Student: A tryptophan on one of the target's strands stands out at this site, beside a helix carrying alanines, a leucine and arginines. The target is a PPOX class F420-dependent oxidoreductase from Gammaproteobacteria, and the binder is a nanobody, numbered sequentially along its chain.

Target: MTDPMAQSDLDSDPAHPPEFASAECINLVTRRRNGAEVATPVWFVPWNDKVCLRTATRFGKVKRLRNDPLVRYAACDWDGKVSGPWLEGRAELILATDARATAIDRLLDARYGERRAEMNRLMQAEGMEPIFIAITADAP

Starting nanobody: QVQLQESGGGLVQPGGSLRLSCAASGSISSYLFMGWYRQPPGKQREWVATIFNDGLTVYADSVKGRFAISRDNAKNTVYLQMNDLKPEDTAVYYCNAQETIKSSWGQGTQVTVSS

Co-folded model of the target and the binder:
């Protein structure tokens, strides 16, 4: 019989420091072919032991991830001010037609509320094609 | 925070059926979604199926058409009906209840599909 308190702790992500639970964003670092790093603050949710987010196919981070899926990321505020340690990980691109996208999208809606609902309406009005990213942290 | 307990696992022949249950210690109706995941031997845990608080269901491609997730809010229980089972469905099956940031996991129930 396992400790009931130990079962309730399974919802925490042991690969991610506690700052991720309270941070508004992650600062996501993707790499150009020449190795140059590009940092962008992005909204995120934890799901299936991963850090997940939505973006659009036409943004540079997506092109960079198609070339190099290795990333660095850290908990940060809306302005990108980092509040915890940097992690290394690998990003997977998830098409909007993938069933996983629905879970990620609903989690993001629940976390960010009307600000995100407005952003989604603007993206749809601009004809932007959504795409999702799931980041698996490297082993410690 | 809700506590979850899976049951209904066991040994079954290929082509057979099992129904898994996930009993919750409290109300499940307010969670954003409930889901089933599985961890095959020697592999990472993978998502199987989700039922949202509005009743929408979504499934991994590998189980679509064979598995059905459902819930009974009065009994605070989520089910996974597994039909046409295959050896590759062999795994420990976990129930999950998800809020925006936090989730609760059960201890798992073993399903073994072997001829």
């Amino acid at each position: 019989m396992t400790d009931p308190m130990a079962q309730s702790d399974l919802d925490s992500d042991p690969a991610h420091p506690p700052e991720f639970a309270s941070a508004e964003c992650i600062n996501l670092v993707t790499r150009r072919r020449n190795g140059a790093e590009v940092a962008t603050p992005v909204w995120f949710v934890p799901w299936n032991d991963k850090v997940c987010l939505r973006t659009a196919t036409r943004f540079g981070k997506v092109k960079r991830l198609r070339n190099d899926p290795l990333v660095r990321y850290a908990a940060c505020d809306w302005d990108g001010k980092v509040s915890g340690p940097w992690l290394e990980g690998r990003a997977e691109l998830i098409l909007a037609t993938d069933a996983r996208a629905t879970a990620i999208d609903r989690l993001l809606d629940a976390r960010y509320g009307e600000r995100r609902a407005e952003m989604n309406r603007l993206m749809q009005a601009e004809g932007m094609e959504p795409i999702f990213i799931a980041i698996t942290a490297d082993a410690p | 925070q809700v506590q979850l307990q899976e049951s209904g696992g066991g040994l079954v022949q290929p082509g057979g059926s099992l129904r898994l249950s996930c009993a919750a210690s409290g109300s499940i109706s307010s969670y954003l979604f409930m889901g089933w995941y599985r961890q095959p031997p020697g592999k990472q845990r993978e998502w199987v199926a989700t039922i949202f608080n509005d009743g929408l269901t979504v499934y991994a491609d590998s189980v679509k058409g064979r598995f059905a997730i459902s819930r009974d809010n009065a009994k605070n229980t989520v089910y996974l009906q597994m039909n046409d089972l295959k050896p590759e469905d062999t795994a420990v099956y976990y129930c999950n209840a998800q809020e925006t940031i936090k989730s609760s996991w059960g201890q798992g129930t073993q399903v073994t599909v072997s001829s």

How does the nanobody meet that tryptophan?

Tutor: Every structure and outcome here is a computed prediction, untested by experiment. The tryptophan, target W47, takes a hydrogen bond from binder Y37 and lies against the binder's F33 and its own W47.

Student: Binder V58, in CDR2, only grazes target A99. What does V to I at position 58 do?

Tutor: Predicted binding is stronger, so this variant becomes the working design. I58 rests properly against A99, its extra carbon probably closing a small gap.

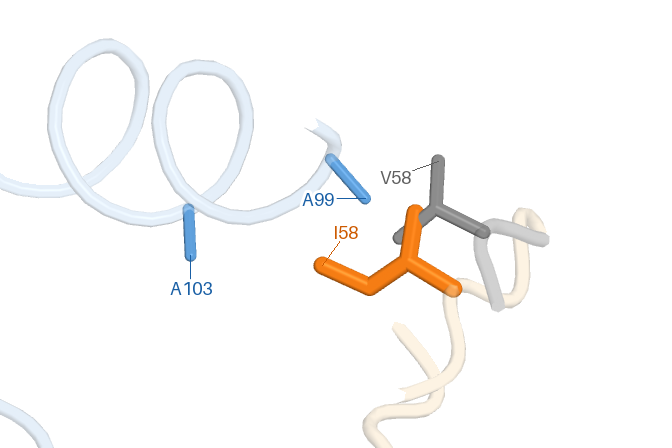
V to I at position 58 near target A99 and A103, with the old side chain gray, the new one orange and target residues blue. The close-ups each come from a single predicted structure, whose polar contacts are dashed; only those that persist from model to model count as bonds in the text.

Student: In CDR3, I101 sits against target A21, P46 and R111. What about I to W at position 101?

Tutor: That makes predicted binding much weaker, and no reliable pose emerges. The indole may be too large for the space among those residues.

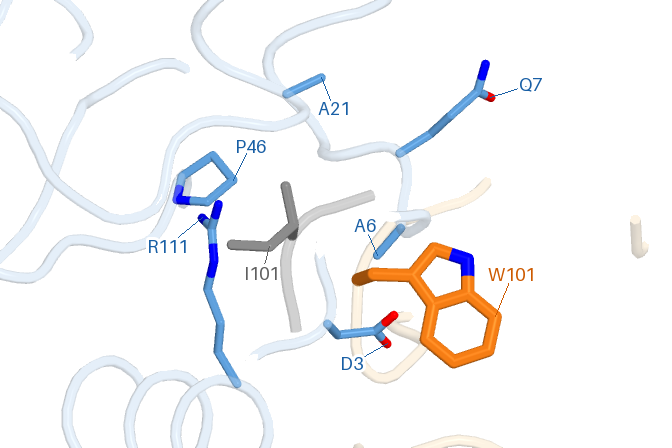
I to W at position 101, with target A21, P46 and R111.

Student: Binder Q98 hydrogen-bonds to the backbone of target P46 and touches L107. And Q to L at position 98?

Tutor: Predicted binding is weaker. Leucine keeps the L107 contact, and binder F33 gains one with target R106, but the hydrogen bond is gone, which likely explains the loss.

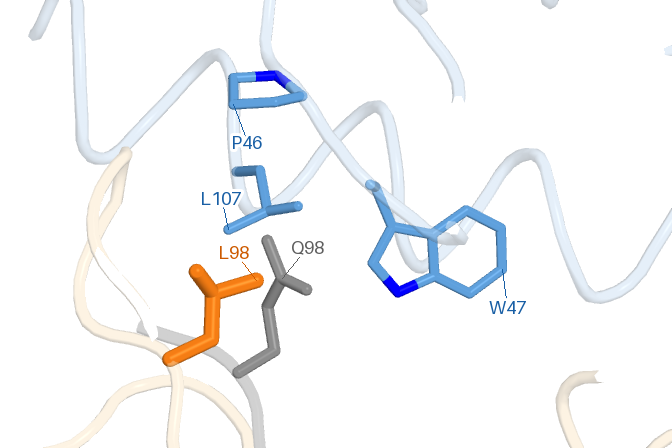
Q to L at position 98, with target P46, W47 and L107.

Student: In the working design, CDR1's L32 leans on target A110. How does L to W at position 32 fare?

Tutor: Predicted binding is about the same, so L32 stays. Tryptophan still meets A110, while the pose shifts to bring binder F33 and L56 against target R106, and I58 against A103. Those added contacts bring no evident benefit.

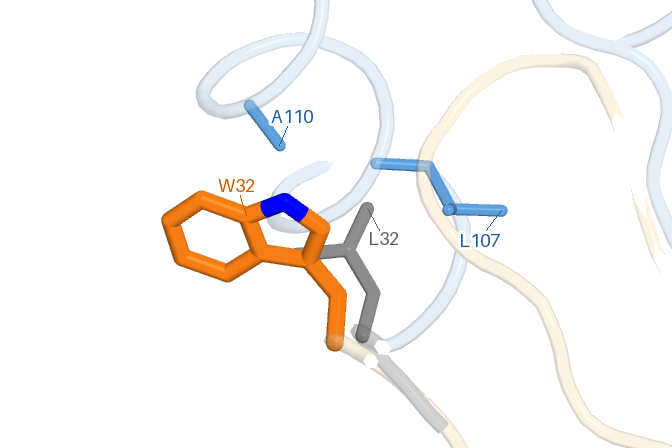
L to W at position 32, with target L107 and A110.

Student: Binder T100 lies against target A110 and R111. What follows from T to R at position 100?

Tutor: Far weaker predicted binding, with no dependable pose. A long, positive side chain may be both crowded here and repelled by R111.

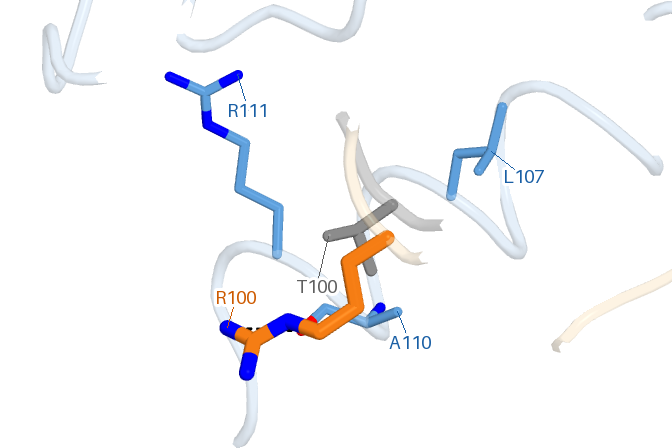
T to R at position 100, with target L107, A110 and R111.

Student: Binder F33 contacts target W47 and L107. What happens with F to Y at position 33?

Tutor: Predicted binding becomes much weaker, and the nanobody cannot be placed with confidence. The added hydroxyl may lack room, or a polar partner, in this greasy spot.

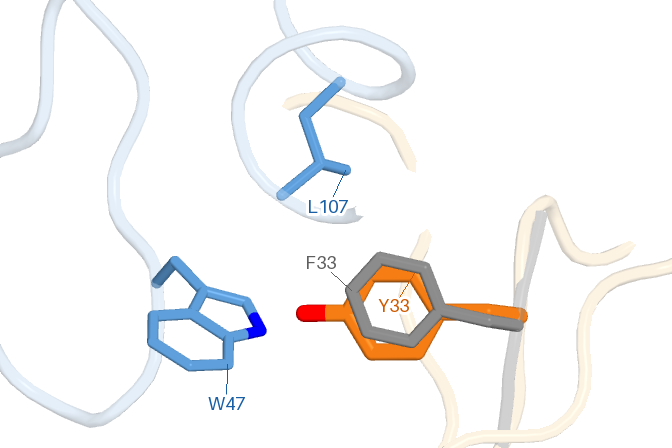
F to Y at position 33, with target W47 and L107.

Student: Binder I58 rests on target A99. How about I to L at position 58?

Tutor: The variant has weaker predicted binding and an uncertain pose. Leucine is the same size but branches farther from the backbone, so shape seems to matter.

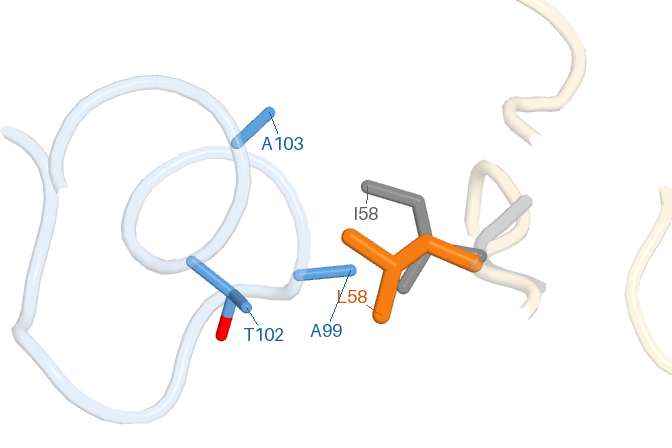
I to L at position 58, with target A99, T102 and A103.

Student: Binder L56 just brushes target T102 and R106. What of L to W at position 56?

Tutor: Predicted binding is weaker. The larger ring still only skims the same residues, so the contacts do not explain the decline.

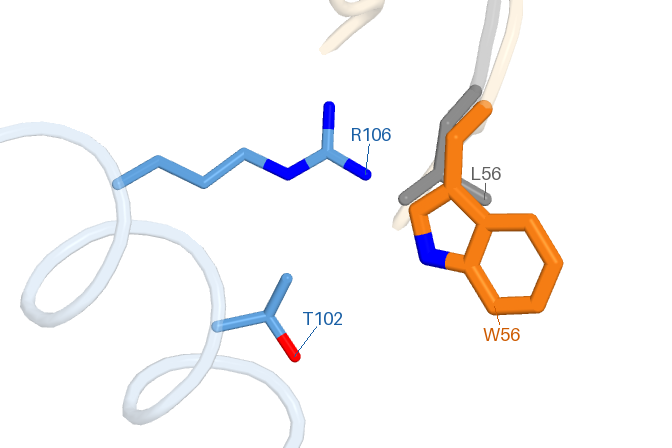
L to W at position 56, with target T102 and R106.

Student: Back at binder L32, on target A110, what does L to A at position 32 do?

Tutor: Predicted binding is essentially unchanged, and leucine stays. Alanine has no consistent target contact, and the pose moves, putting binder F33 on target R106 and I58 on A103. With large and small residues both tolerated, this position probably contributes little.

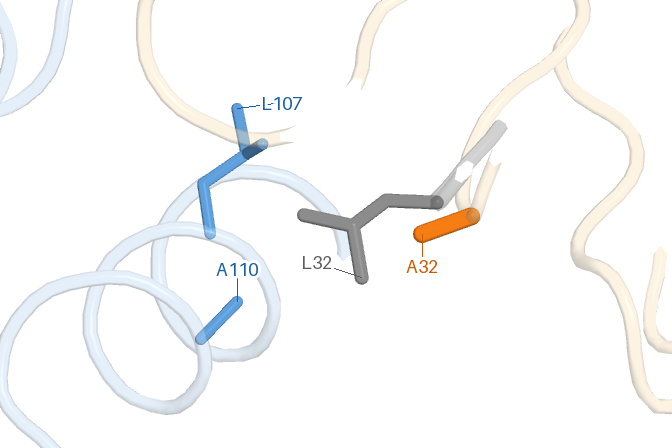
L to A at position 32, with target L107 and A110.

Student: And T to W at position 100, where threonine meets target A110 and R111?

Tutor: Predicted binding is far weaker, without a trustworthy pose. Tryptophan is uncharged, so bulk may be the problem it shares with arginine.

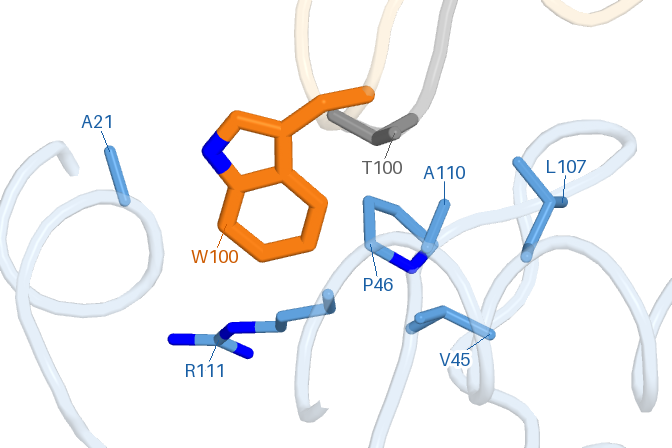
T to W at position 100, with target P46, L107, A110 and R111.

Student: Binder Q98 has its bond to target P46's backbone and its contact with L107. What about Q to W at position 98?

Tutor: This mutation gives much weaker predicted binding and no convincing pose. The rigid ring probably cannot fit while reproducing glutamine's hydrogen bond.

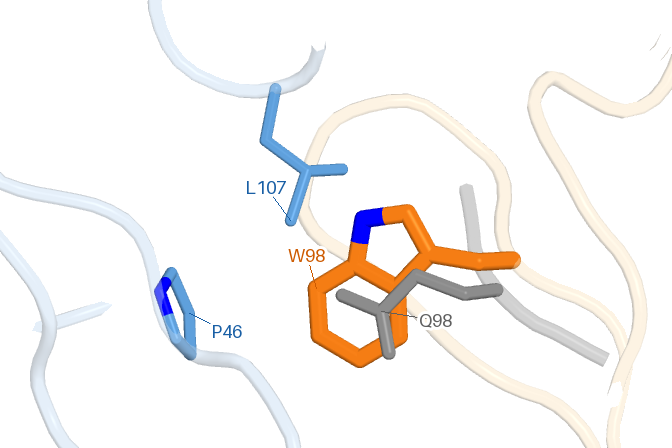
Q to W at position 98, with target P46 and L107.

Student: How does I to H at position 101 go, given isoleucine's contacts with target A21, P46 and R111?

Tutor: Again predicted binding is far weaker and the placement unreliable. Histidine is much smaller than tryptophan, so size alone seems insufficient as an explanation. A flat, polar ring may suit this nook poorly.

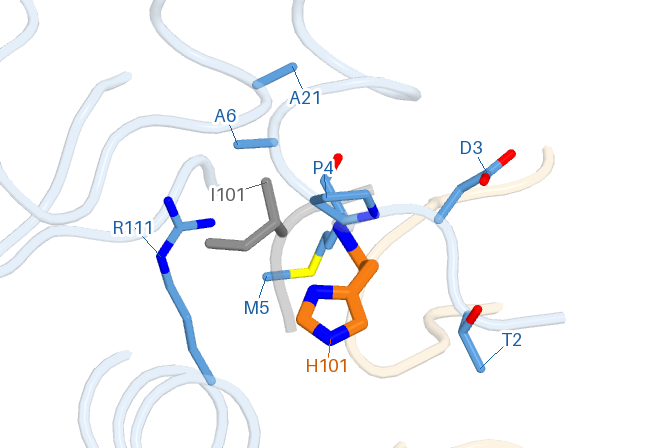
I to H at position 101, with target A21, R111 and N-terminal residues.

Student: Binder Y59 hardly reaches target A99. What does Y to I at position 59 bring?

Tutor: Weaker predicted binding. Isoleucine makes the same faint contact, which leaves the result unexplained.

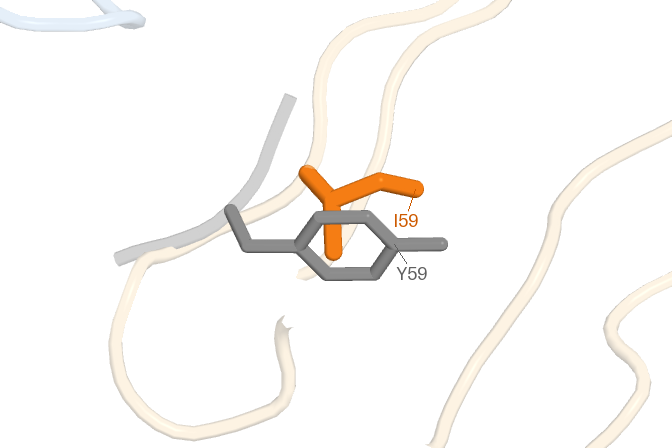
Y to I at position 59, with no target residue close enough to be drawn.

Student: What about T to V at position 100, against target A110 and R111?

Tutor: Predicted binding is much stronger, and V100 joins I58 in the working design. The partners are unchanged. Valine keeps threonine's shape but has a methyl in place of the hydroxyl, which likely suits A110 and the hydrocarbon stretch of R111.

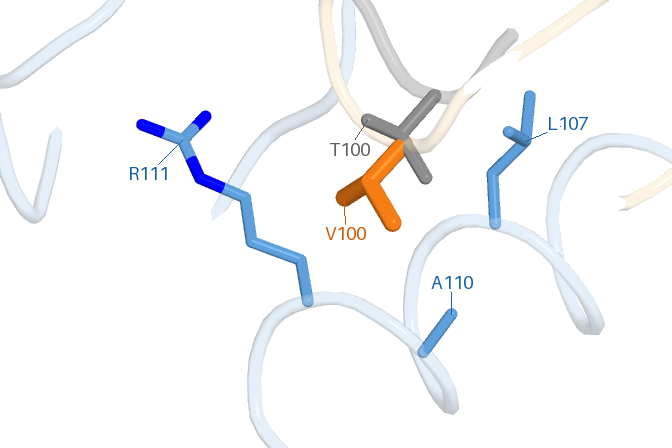
T to V at position 100, with target L107, A110 and R111.

Student: With valine now on target A110 and R111, what does V to A at position 100 do?

Tutor: It leaves predicted binding far weaker. Alanine touches both residues, but the pose shifts. It probably underfills a space that valine fills well.

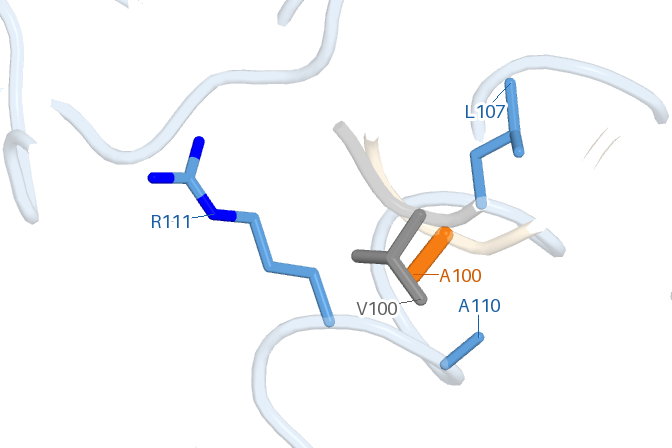
V to A at position 100, with target L107, A110 and R111.

Student: Binder I101 still meets target A21, P46 and R111. And I to Y at position 101?

Tutor: Predicted binding is weaker. The pose shifts, and tyrosine holds R111 but loses A21 and P46. All the rings tried here seem to fit less well than isoleucine.

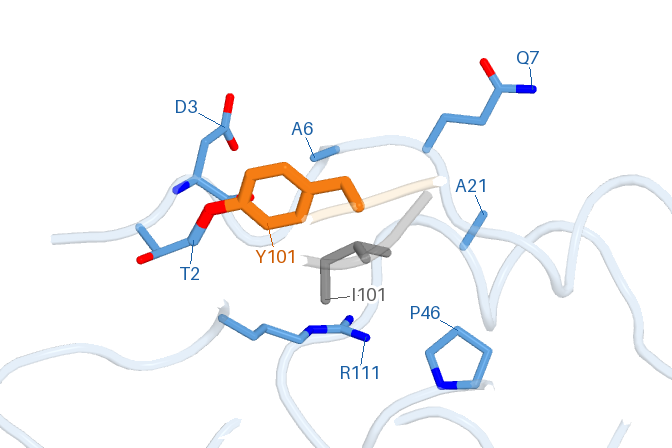
I to Y at position 101, with target A21, P46, R111 and N-terminal residues.

Student: Binder F33 now touches target W47, A103 and L107. What comes of F to M at position 33?

Tutor: Stronger predicted binding, so M33 is kept. Methionine retains A103 and L107 but gives up target W47. Binder L56 gains a contact with target R106, I58 gains T102, and L32 moves from A110 to L107. A flexible side chain may let its neighbors settle closer to the helix.

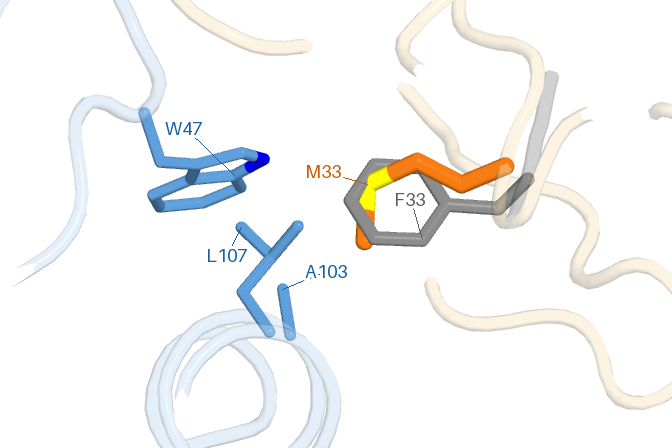
F to M at position 33, with target W47, A103 and L107.

Student: Which design comes out best overall?

Tutor: The one carrying M33, I58 and V100. Its modelled interface is confident, and its predicted binding is much stronger than the starting nanobody's.

Final nanobody: QVQLQESGGGLVQPGGSLRLSCAASGSISSYLMMGWYRQPPGKQREWVATIFNDGLTIYADSVKGRFAISRDNAKNTVYLQMNDLKPEDTAVYYCNAQEVIKSSWGQGTQVTVSS

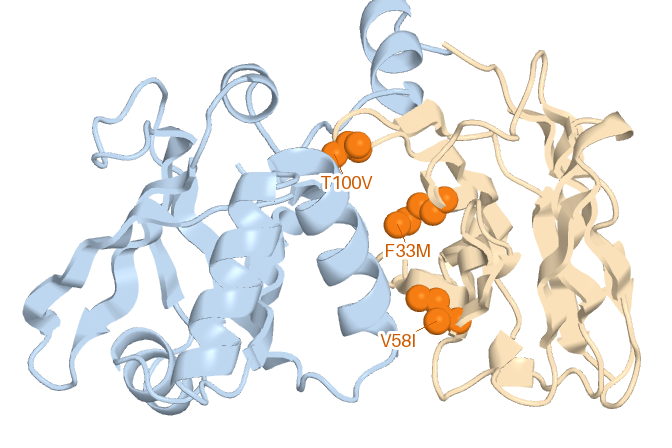
The final complex, with the target pale blue, the binder pale orange and the side chains that differ from the start as orange spheres.

Student: So what does this target want from a binder?

Tutor: The predictions favor closely fitted, nonpolar side chains along the target helix: binder V100 against A110 and R111, M33 against A103 and L107, and I58 against A99, T102 and A103. Beside them, they favor I101 among target A21, P46 and R111, and Q98 bonding to P46's backbone.

Other contacts persist but were never varied. Binder Y37 hydrogen-bonds to target W47, binder W47 lies against target W47 and R100, and F52 covers T102, A103 and R106. Binder R45 and D54 form salt bridges with target D49 and R106, respectively.

Binder position 32 appears tolerant. Elsewhere, the predictions argue against rings at 101, bulky residues or alanine at 100, leucine or tryptophan at 98, tyrosine at 33, leucine at 58, tryptophan at 56 and isoleucine at 59. They favor small refinements of shape and polarity over large additions of bulk.